Engineer: The target is D-sedoheptulose 7-phosphate isomerase from Actinomycetes.

Target sequence: MLDRVREAAGAALVEDVGAVVAAAAAMSGRFRRGGRLLAFGRGEAASDAAHVAVEFTHPVIVGKRALPALSLGTEPSSLPVLGRPEDIAVGIRPLDGDLAAARGLGMLTVALTADEGCAQAEHVLTARSADPLVAREIHITMYHLLWELVHMFQECPA

Starting minibinder: GEAEEKRRAAEILAKVDFRRDWRSILEKSKQDTPEGRDARRHIRARGLTPEEVERELDEDPESPEESAEAEAAMRTLVEMYLAQ

Computed backbone of the complex, before any changes:
Amino acid sequence: MLDRVREAAGAALVEDVGAVVAAAAAMSGRFRRGGRLLAFGRGEAASDAAHVAVEFTHPVIVGKRALPALSLGTEPSSLPVLGRPEDIAVGIRPLDGDLAAARGLGMLTVALTADEGCAQAEHVLTARSADPLVAREIHITMYHLLWELVHMFQECPA
Amino acid sequence: GEAEEKRRAAEILAKVDFRRDWRSILEKSKQDTPEGRDARRHIRARGLTPEEVERELDEDPESPEESAEAEAAMRTLVEMYLAQ
Repeated sequence: MLDRVREAAGAALVEDVGAVVAAAAAMSGRFRRGGRLLAFGRGEAASDAAHVAVEFTHPVIVGKRALPALSLGTEPSSLPVLGRPEDIAVGIRPLDGDLAAARGLGMLTVALTADEGCAQAEHVLTARSADPLVAREIHITMYHLLWELVHMFQECPA
Repeated sequence: GEAEEKRRAAEILAKVDFRRDWRSILEKSKQDTPEGRDARRHIRARGLTPEEVERELDEDPESPEESAEAEAAMRTLVEMYLAQ
């Protein structure tokens, strides 16, 4: 039962894994400079934004250092008020334009989107599925991999 | 080639992360929080109960070999990125 969802999500991830790795490398650089991760998600994606923040601040894997992250809830309006140039802005299924102010401040911008792209996002991680349930599963896998890869990059020499 | 190695790494990571992710969804589903409500909604959208998710995960637990493969896959992706 879950196996079919796993196979569909895995096949879609293969297409975008390079983008995930590139985003994680950039995020690692920002964390090294004292940046924080600020996440938001519109509608039900607010739960995903909260999960991203928890994964980075409260790692379940022993020996992994907490990395600074906050959930801003559903609205990106706090990004230009709270964000700093060294910070990372993560939009989960954002509207077009949601990351423009953050990018204007110099923040690293990462968008997890279905197919529309985000012109203001430097890193766009696309869930290539027409099924919203599968697309959400792909995004969950993507931000889990971002966390793991960021930590792996942190262990590399600068 | 590198494209094939990247694909294999992604497949291994997706498989292992999916199982870990559903374990996390199951644990969140026990919380009286917005996150718990979302997790329960996620499980229900698949036509499942938390008990069915737990049973399916327990029938196919992550093995030490799979954990090692996932670690090696991540290392491969990082090394390929740094080499470019």

Analyst: All structures and binding effects here are predictions, not measurements.

Engineer: The binder's D38, in helix 2, rests against target S47 and forms a salt bridge with R136. Does D38W improve affinity?

Analyst: No, predicted affinity is steady. Tryptophan gives up the salt bridge but keeps target S47 and reaches I140, so added packing may offset the lost charge pair. The starting design remains the best so far.

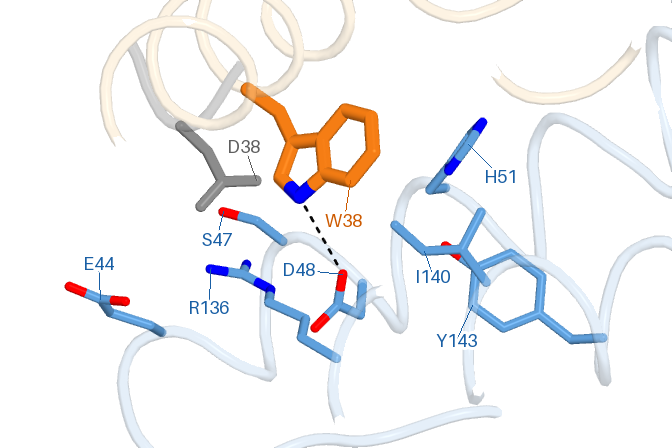
D38W near target S47, R136 and I140, with the old side chain gray, the new one orange and target residues blue. Only one of the repeated predictions is pictured each time, with dashes for its possible hydrogen bonds; a bond that most other predictions lack is treated as absent in the text.

Engineer: In binder helix 1, W22 contacts target L2 and E137 and hydrogen-bonds to the latter. How does W22I affect the bound state?

Analyst: The modelled bound state is about as stable as before. Isoleucine loses target E137 and only grazes L2, suggesting that the large ring is dispensable here. The mutation is not kept.

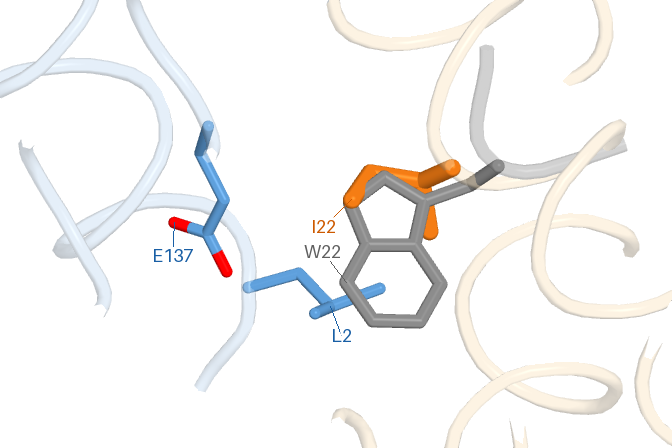
W22I beside target L2 and E137.

Engineer: Does replacing that same ring with something smaller still, W22V, help or hurt?

Analyst: Neither, in the prediction. Valine sits against target L2 and has no bond to E137. Both aliphatic replacements are tolerated, so that hydrogen bond probably adds little. W22 stays.

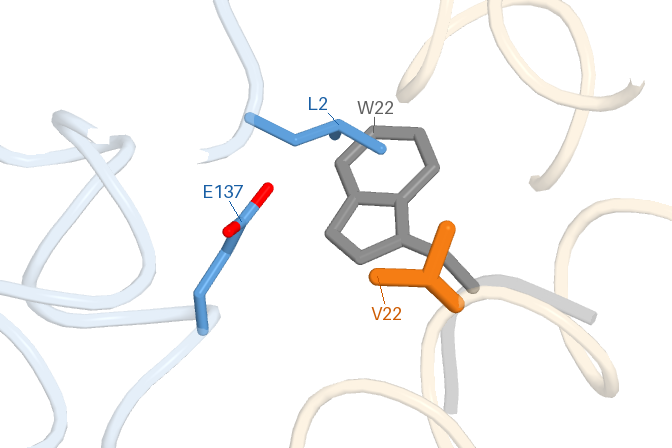
W22V beside target L2 and E137.

Engineer: Binder E11, in helix 1, leans on target V14. Does E11K raise, lower or preserve binding?

Analyst: It raises predicted binding, making this the best design so far. Lysine only brushes target V14 in this model. Elsewhere, binder A14 meets target G10, and binder D21 bonds to the backbone of target T141 as binder D17 lets go of that residue. Those shifts also accompany both W22 mutations, so the contacts don't explain the gain. One possibility is that a positive charge suits the acidic E15 and D16 that follow V14 in the target.

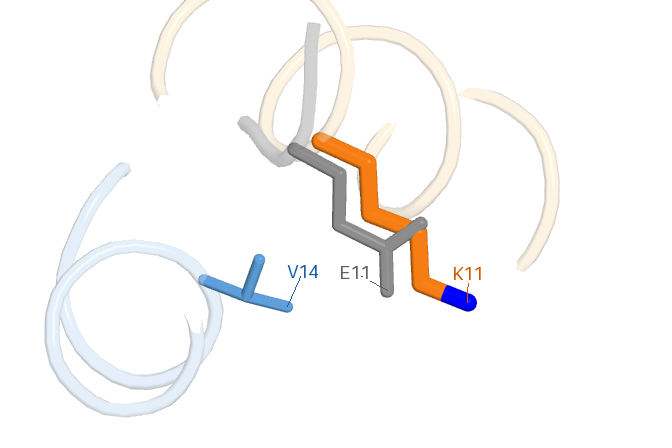
E11K next to target V14.

Engineer: With K11 carried forward, does E71Y improve affinity? The glutamate, in binder helix 4, just reaches target M152.

Analyst: No, computed affinity holds level. Tyrosine makes fuller contact with target M152. Aromatic rings generally pair well with methionine, but this contact apparently adds too little to matter, and E71 stays.

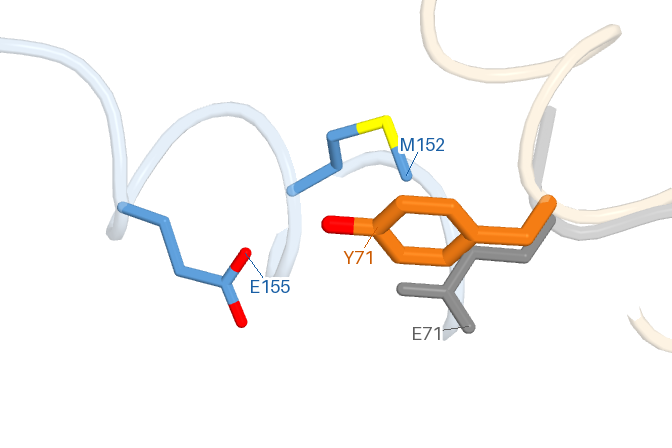
E71Y with target M152 and E155.

Engineer: Binder L13, in helix 1, nestles against target L145. What does L13M do to the bound state?

Analyst: It is predicted to destabilise it. Methionine still meets target L145, and contacts elsewhere are both gained and lost, so no single one explains the drop. The branched, less flexible leucine may fit this hydrophobic spot at a lower cost in side-chain freedom. Leucine is retained.

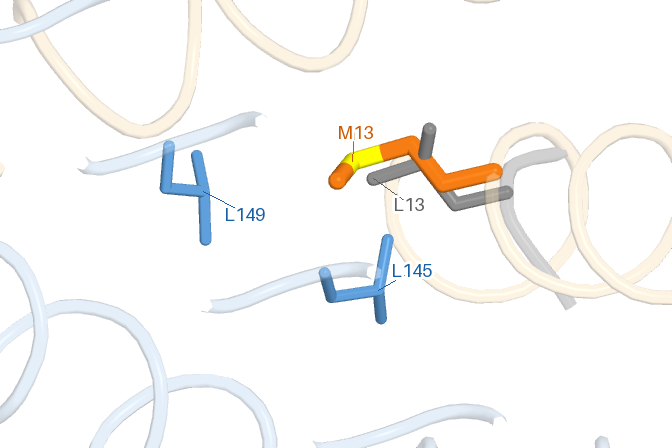
L13M with target L145 and L149.

Engineer: Binder D17, also in helix 1, lies close to target E148, another negative charge. Does D17F help or hurt?

Analyst: It helps predicted binding. Phenylalanine lies against target H144, L145 and E148, and binder I25 gains contact with target I140. The mutation probably both relieves repulsion and covers nonpolar surface, though this candidate cannot separate the two effects. F17 joins K11 in the best design so far.

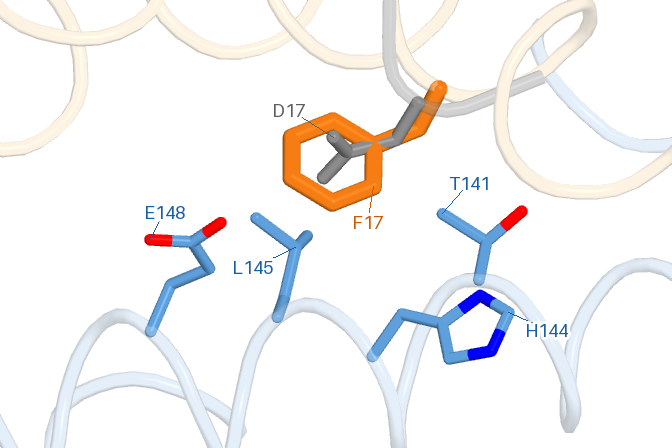
D17F among target T141, H144, L145 and E148.

Engineer: Further along helix 1, binder K28 hydrogen-bonds to target H51. Does K28Q raise, lower or preserve binding?

Analyst: It preserves binding in the model. Glutamine touches target H51 without the hydrogen bond, which suggests that the bond is worth little, perhaps because water competes for it. K28 stays.

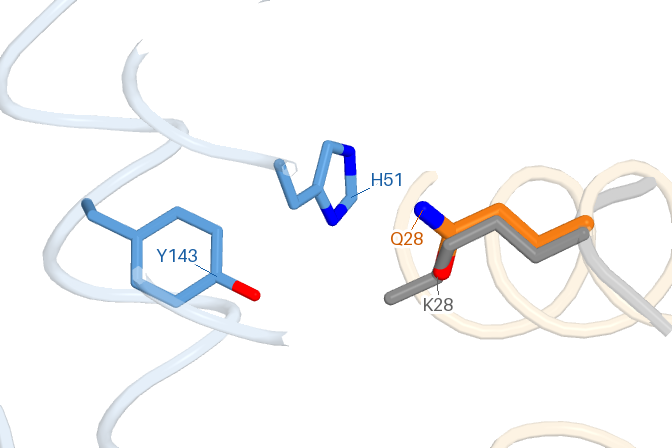
K28Q near target H51 and Y143.

Engineer: Binder A10, in helix 1, is tucked against target V14 and V17. Does A10G improve affinity?

Analyst: No, expected affinity is about the same. Glycine makes only glancing contact with target L13 and V14. Losing a methyl group can cost both packing and helix stability, but neither cost is evident in this outcome. The binder keeps A10.

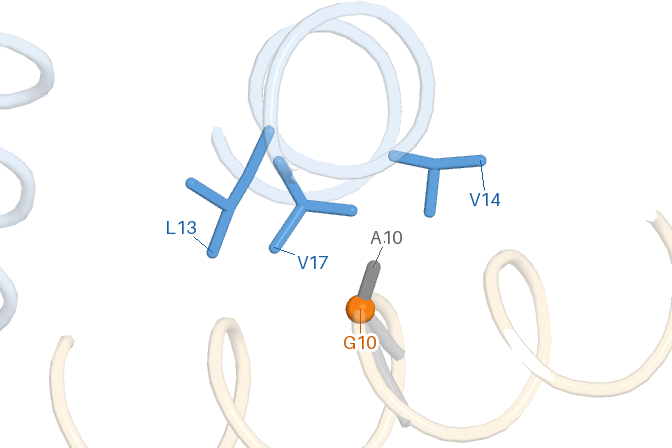
A10G facing target L13, V14 and V17.

Engineer: In helix 4, binder R75 lies along target M152 and forms a salt bridge with E155. How does R75A affect the bound state?

Analyst: Its predicted stability is essentially unaltered. The salt bridge goes, alanine hardly reaches target M152, and binder L82 loses target C156. These contacts seem to contribute little on balance. The mutation is not adopted.

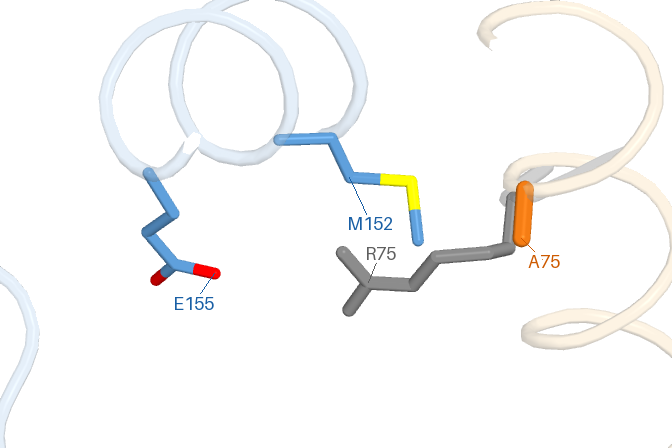
R75A with target M152 and E155.

Engineer: Binder S24, in helix 1, skims target H51 and H144. Does S24L help or hurt?

Analyst: Neither, by the computed result. Despite its size, leucine still only skims both histidines, while packing is lost between binder D21 and target T141 and between binder I25 and target I140. The extra bulk apparently finds nothing useful to fill, and S24 stays.

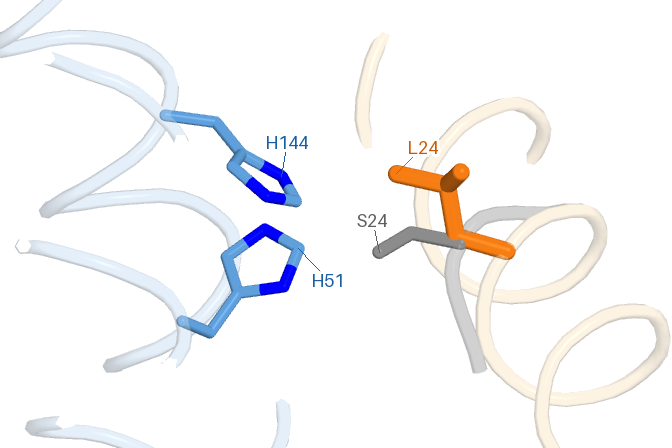
S24L near target H51 and H144.

Engineer: Binder E56, in helix 3, contacts target M1 and L2 and hydrogen-bonds to the L2 backbone. Does E56R raise, lower or preserve binding?

Analyst: It lowers predicted binding. Arginine loses the bond and scarcely touches target L2. The binder also shifts on the target, with its I25 leaving target I140 and its H42 leaving target L133. A carboxylate can accept a hydrogen bond from a backbone NH, whereas arginine's side chain cannot, so the mutation probably removes an anchor. E56 is retained.

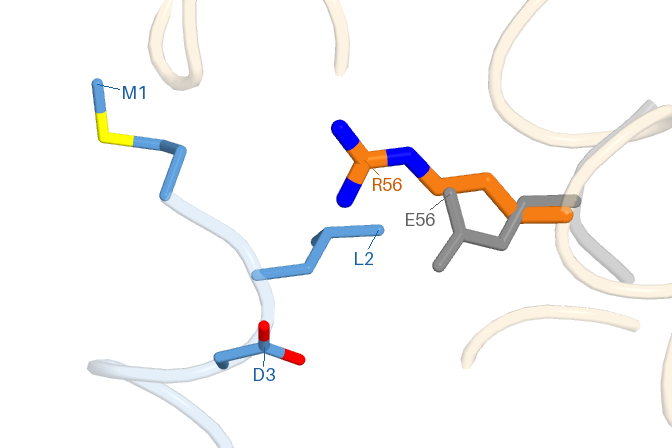
E56R beside target M1, L2 and D3.

Engineer: Binder A14, in helix 1, sits against target G10 and L13. Does A14V improve affinity?

Analyst: No, modelled affinity is steady. Valine meets the same target residues. There seems to be room for a slightly larger side chain but no reward for it, so alanine stays.

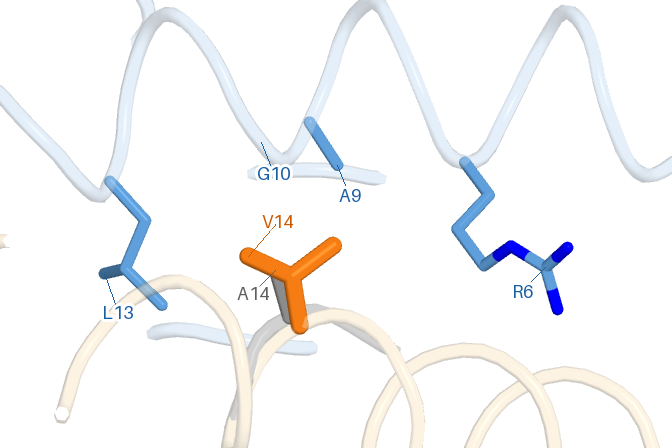
A14V facing target G10 and L13.

Engineer: In the best design so far, helix 2 residue D38 touches target S47 and pairs with R136, but also lies near the like-charged E44. What is the impact of D38Y on the bound state?

Analyst: Its computed stability hardly changes. Tyrosine spreads across target E44, S47 and R136. As with tryptophan, new packing may balance the lost salt bridge, perhaps aided by relief of repulsion. D38 stays.

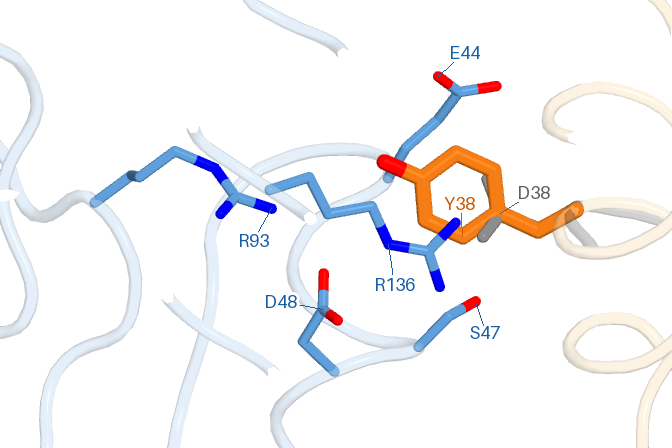
D38Y among target E44, S47 and R136.

Engineer: Binder Y81, in helix 4, covers target V21, A22, A25 and F153. Does Y81A help or hurt?

Analyst: Neither, according to the prediction. Alanine keeps only target F153, and the contacts don't explain why shedding so much packing costs so little. A residue with many neighbours is not necessarily essential. Y81 remains in place.

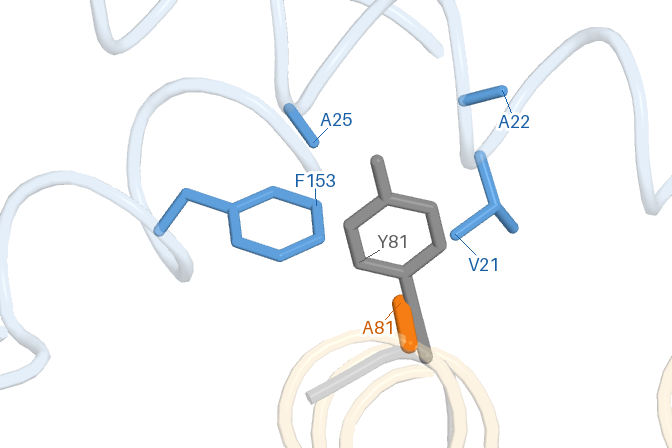
Y81A with target V21, A22, A25 and F153.

Engineer: Back in helix 3, binder E56 holds target M1 and L2 and bonds to the L2 backbone. Does E56D raise, lower or preserve binding?

Analyst: It preserves predicted binding. Aspartate is shorter but keeps those contacts and the backbone bond. Set beside E56R, this suggests that the carboxylate matters more than its exact reach. With no gain, E56 stays.

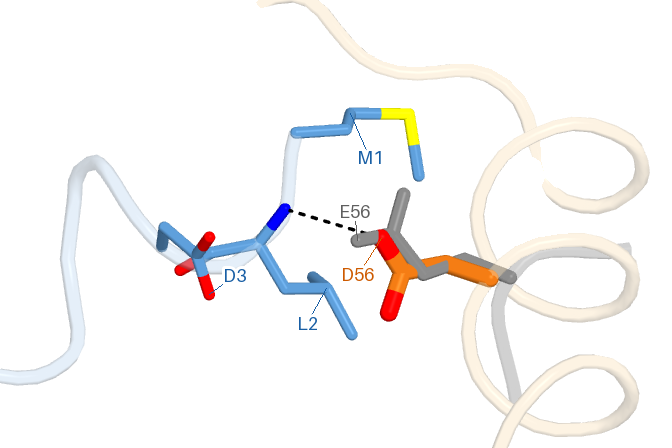
E56D beside target M1, L2 and D3.

Engineer: Which design is best overall?

Analyst: The one carrying E11K+D17F. It is predicted to bind far better than the start, and its interface is modelled with confidence.

Its sequence is: GEAEEKRRAAKILAKVFFRRDWRSILEKSKQDTPEGRDARRHIRARGLTPEEVERELDEDPESPEESAEAEAAMRTLVEMYLAQ

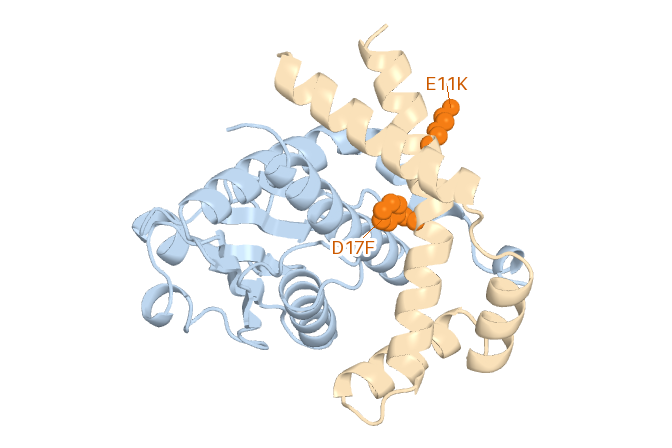
The whole final complex, with the target pale blue, the binder pale orange and the side chains of E11K+D17F as orange spheres.

Engineer: What does this target want from a binder?

Analyst: In binder helix 1, the predictions favor nonpolar side chains against target L145: phenylalanine over aspartate at 17, where the ring also covers target H144 and E148, and leucine over methionine at 13. At binder position 11 they favor lysine over glutamate, possibly for its charge. At 56, in helix 3, they favor glutamate or aspartate, either of which bonds to the backbone of target L2.

Around these positions, the model places binder M74, L77, V78 and L82 on a hydrophobic target surface that includes V21, L149, M152 and F153. Binder R20 and R46 form salt bridges with target E148 and E137 respectively, and binder D21 hydrogen-bonds to target T141 and H144. No candidate mutates these residues, so their individual worth is unknown.

Binder positions 10, 14, 22, 24, 28, 38, 71, 75 and 81 tolerate the single mutations tried, with no predicted benefit from added bulk. The predictions favor avoiding an acid at binder position 17 beside target E148, glutamate at 11, methionine at 13, and arginine in place of the carboxylate at 56.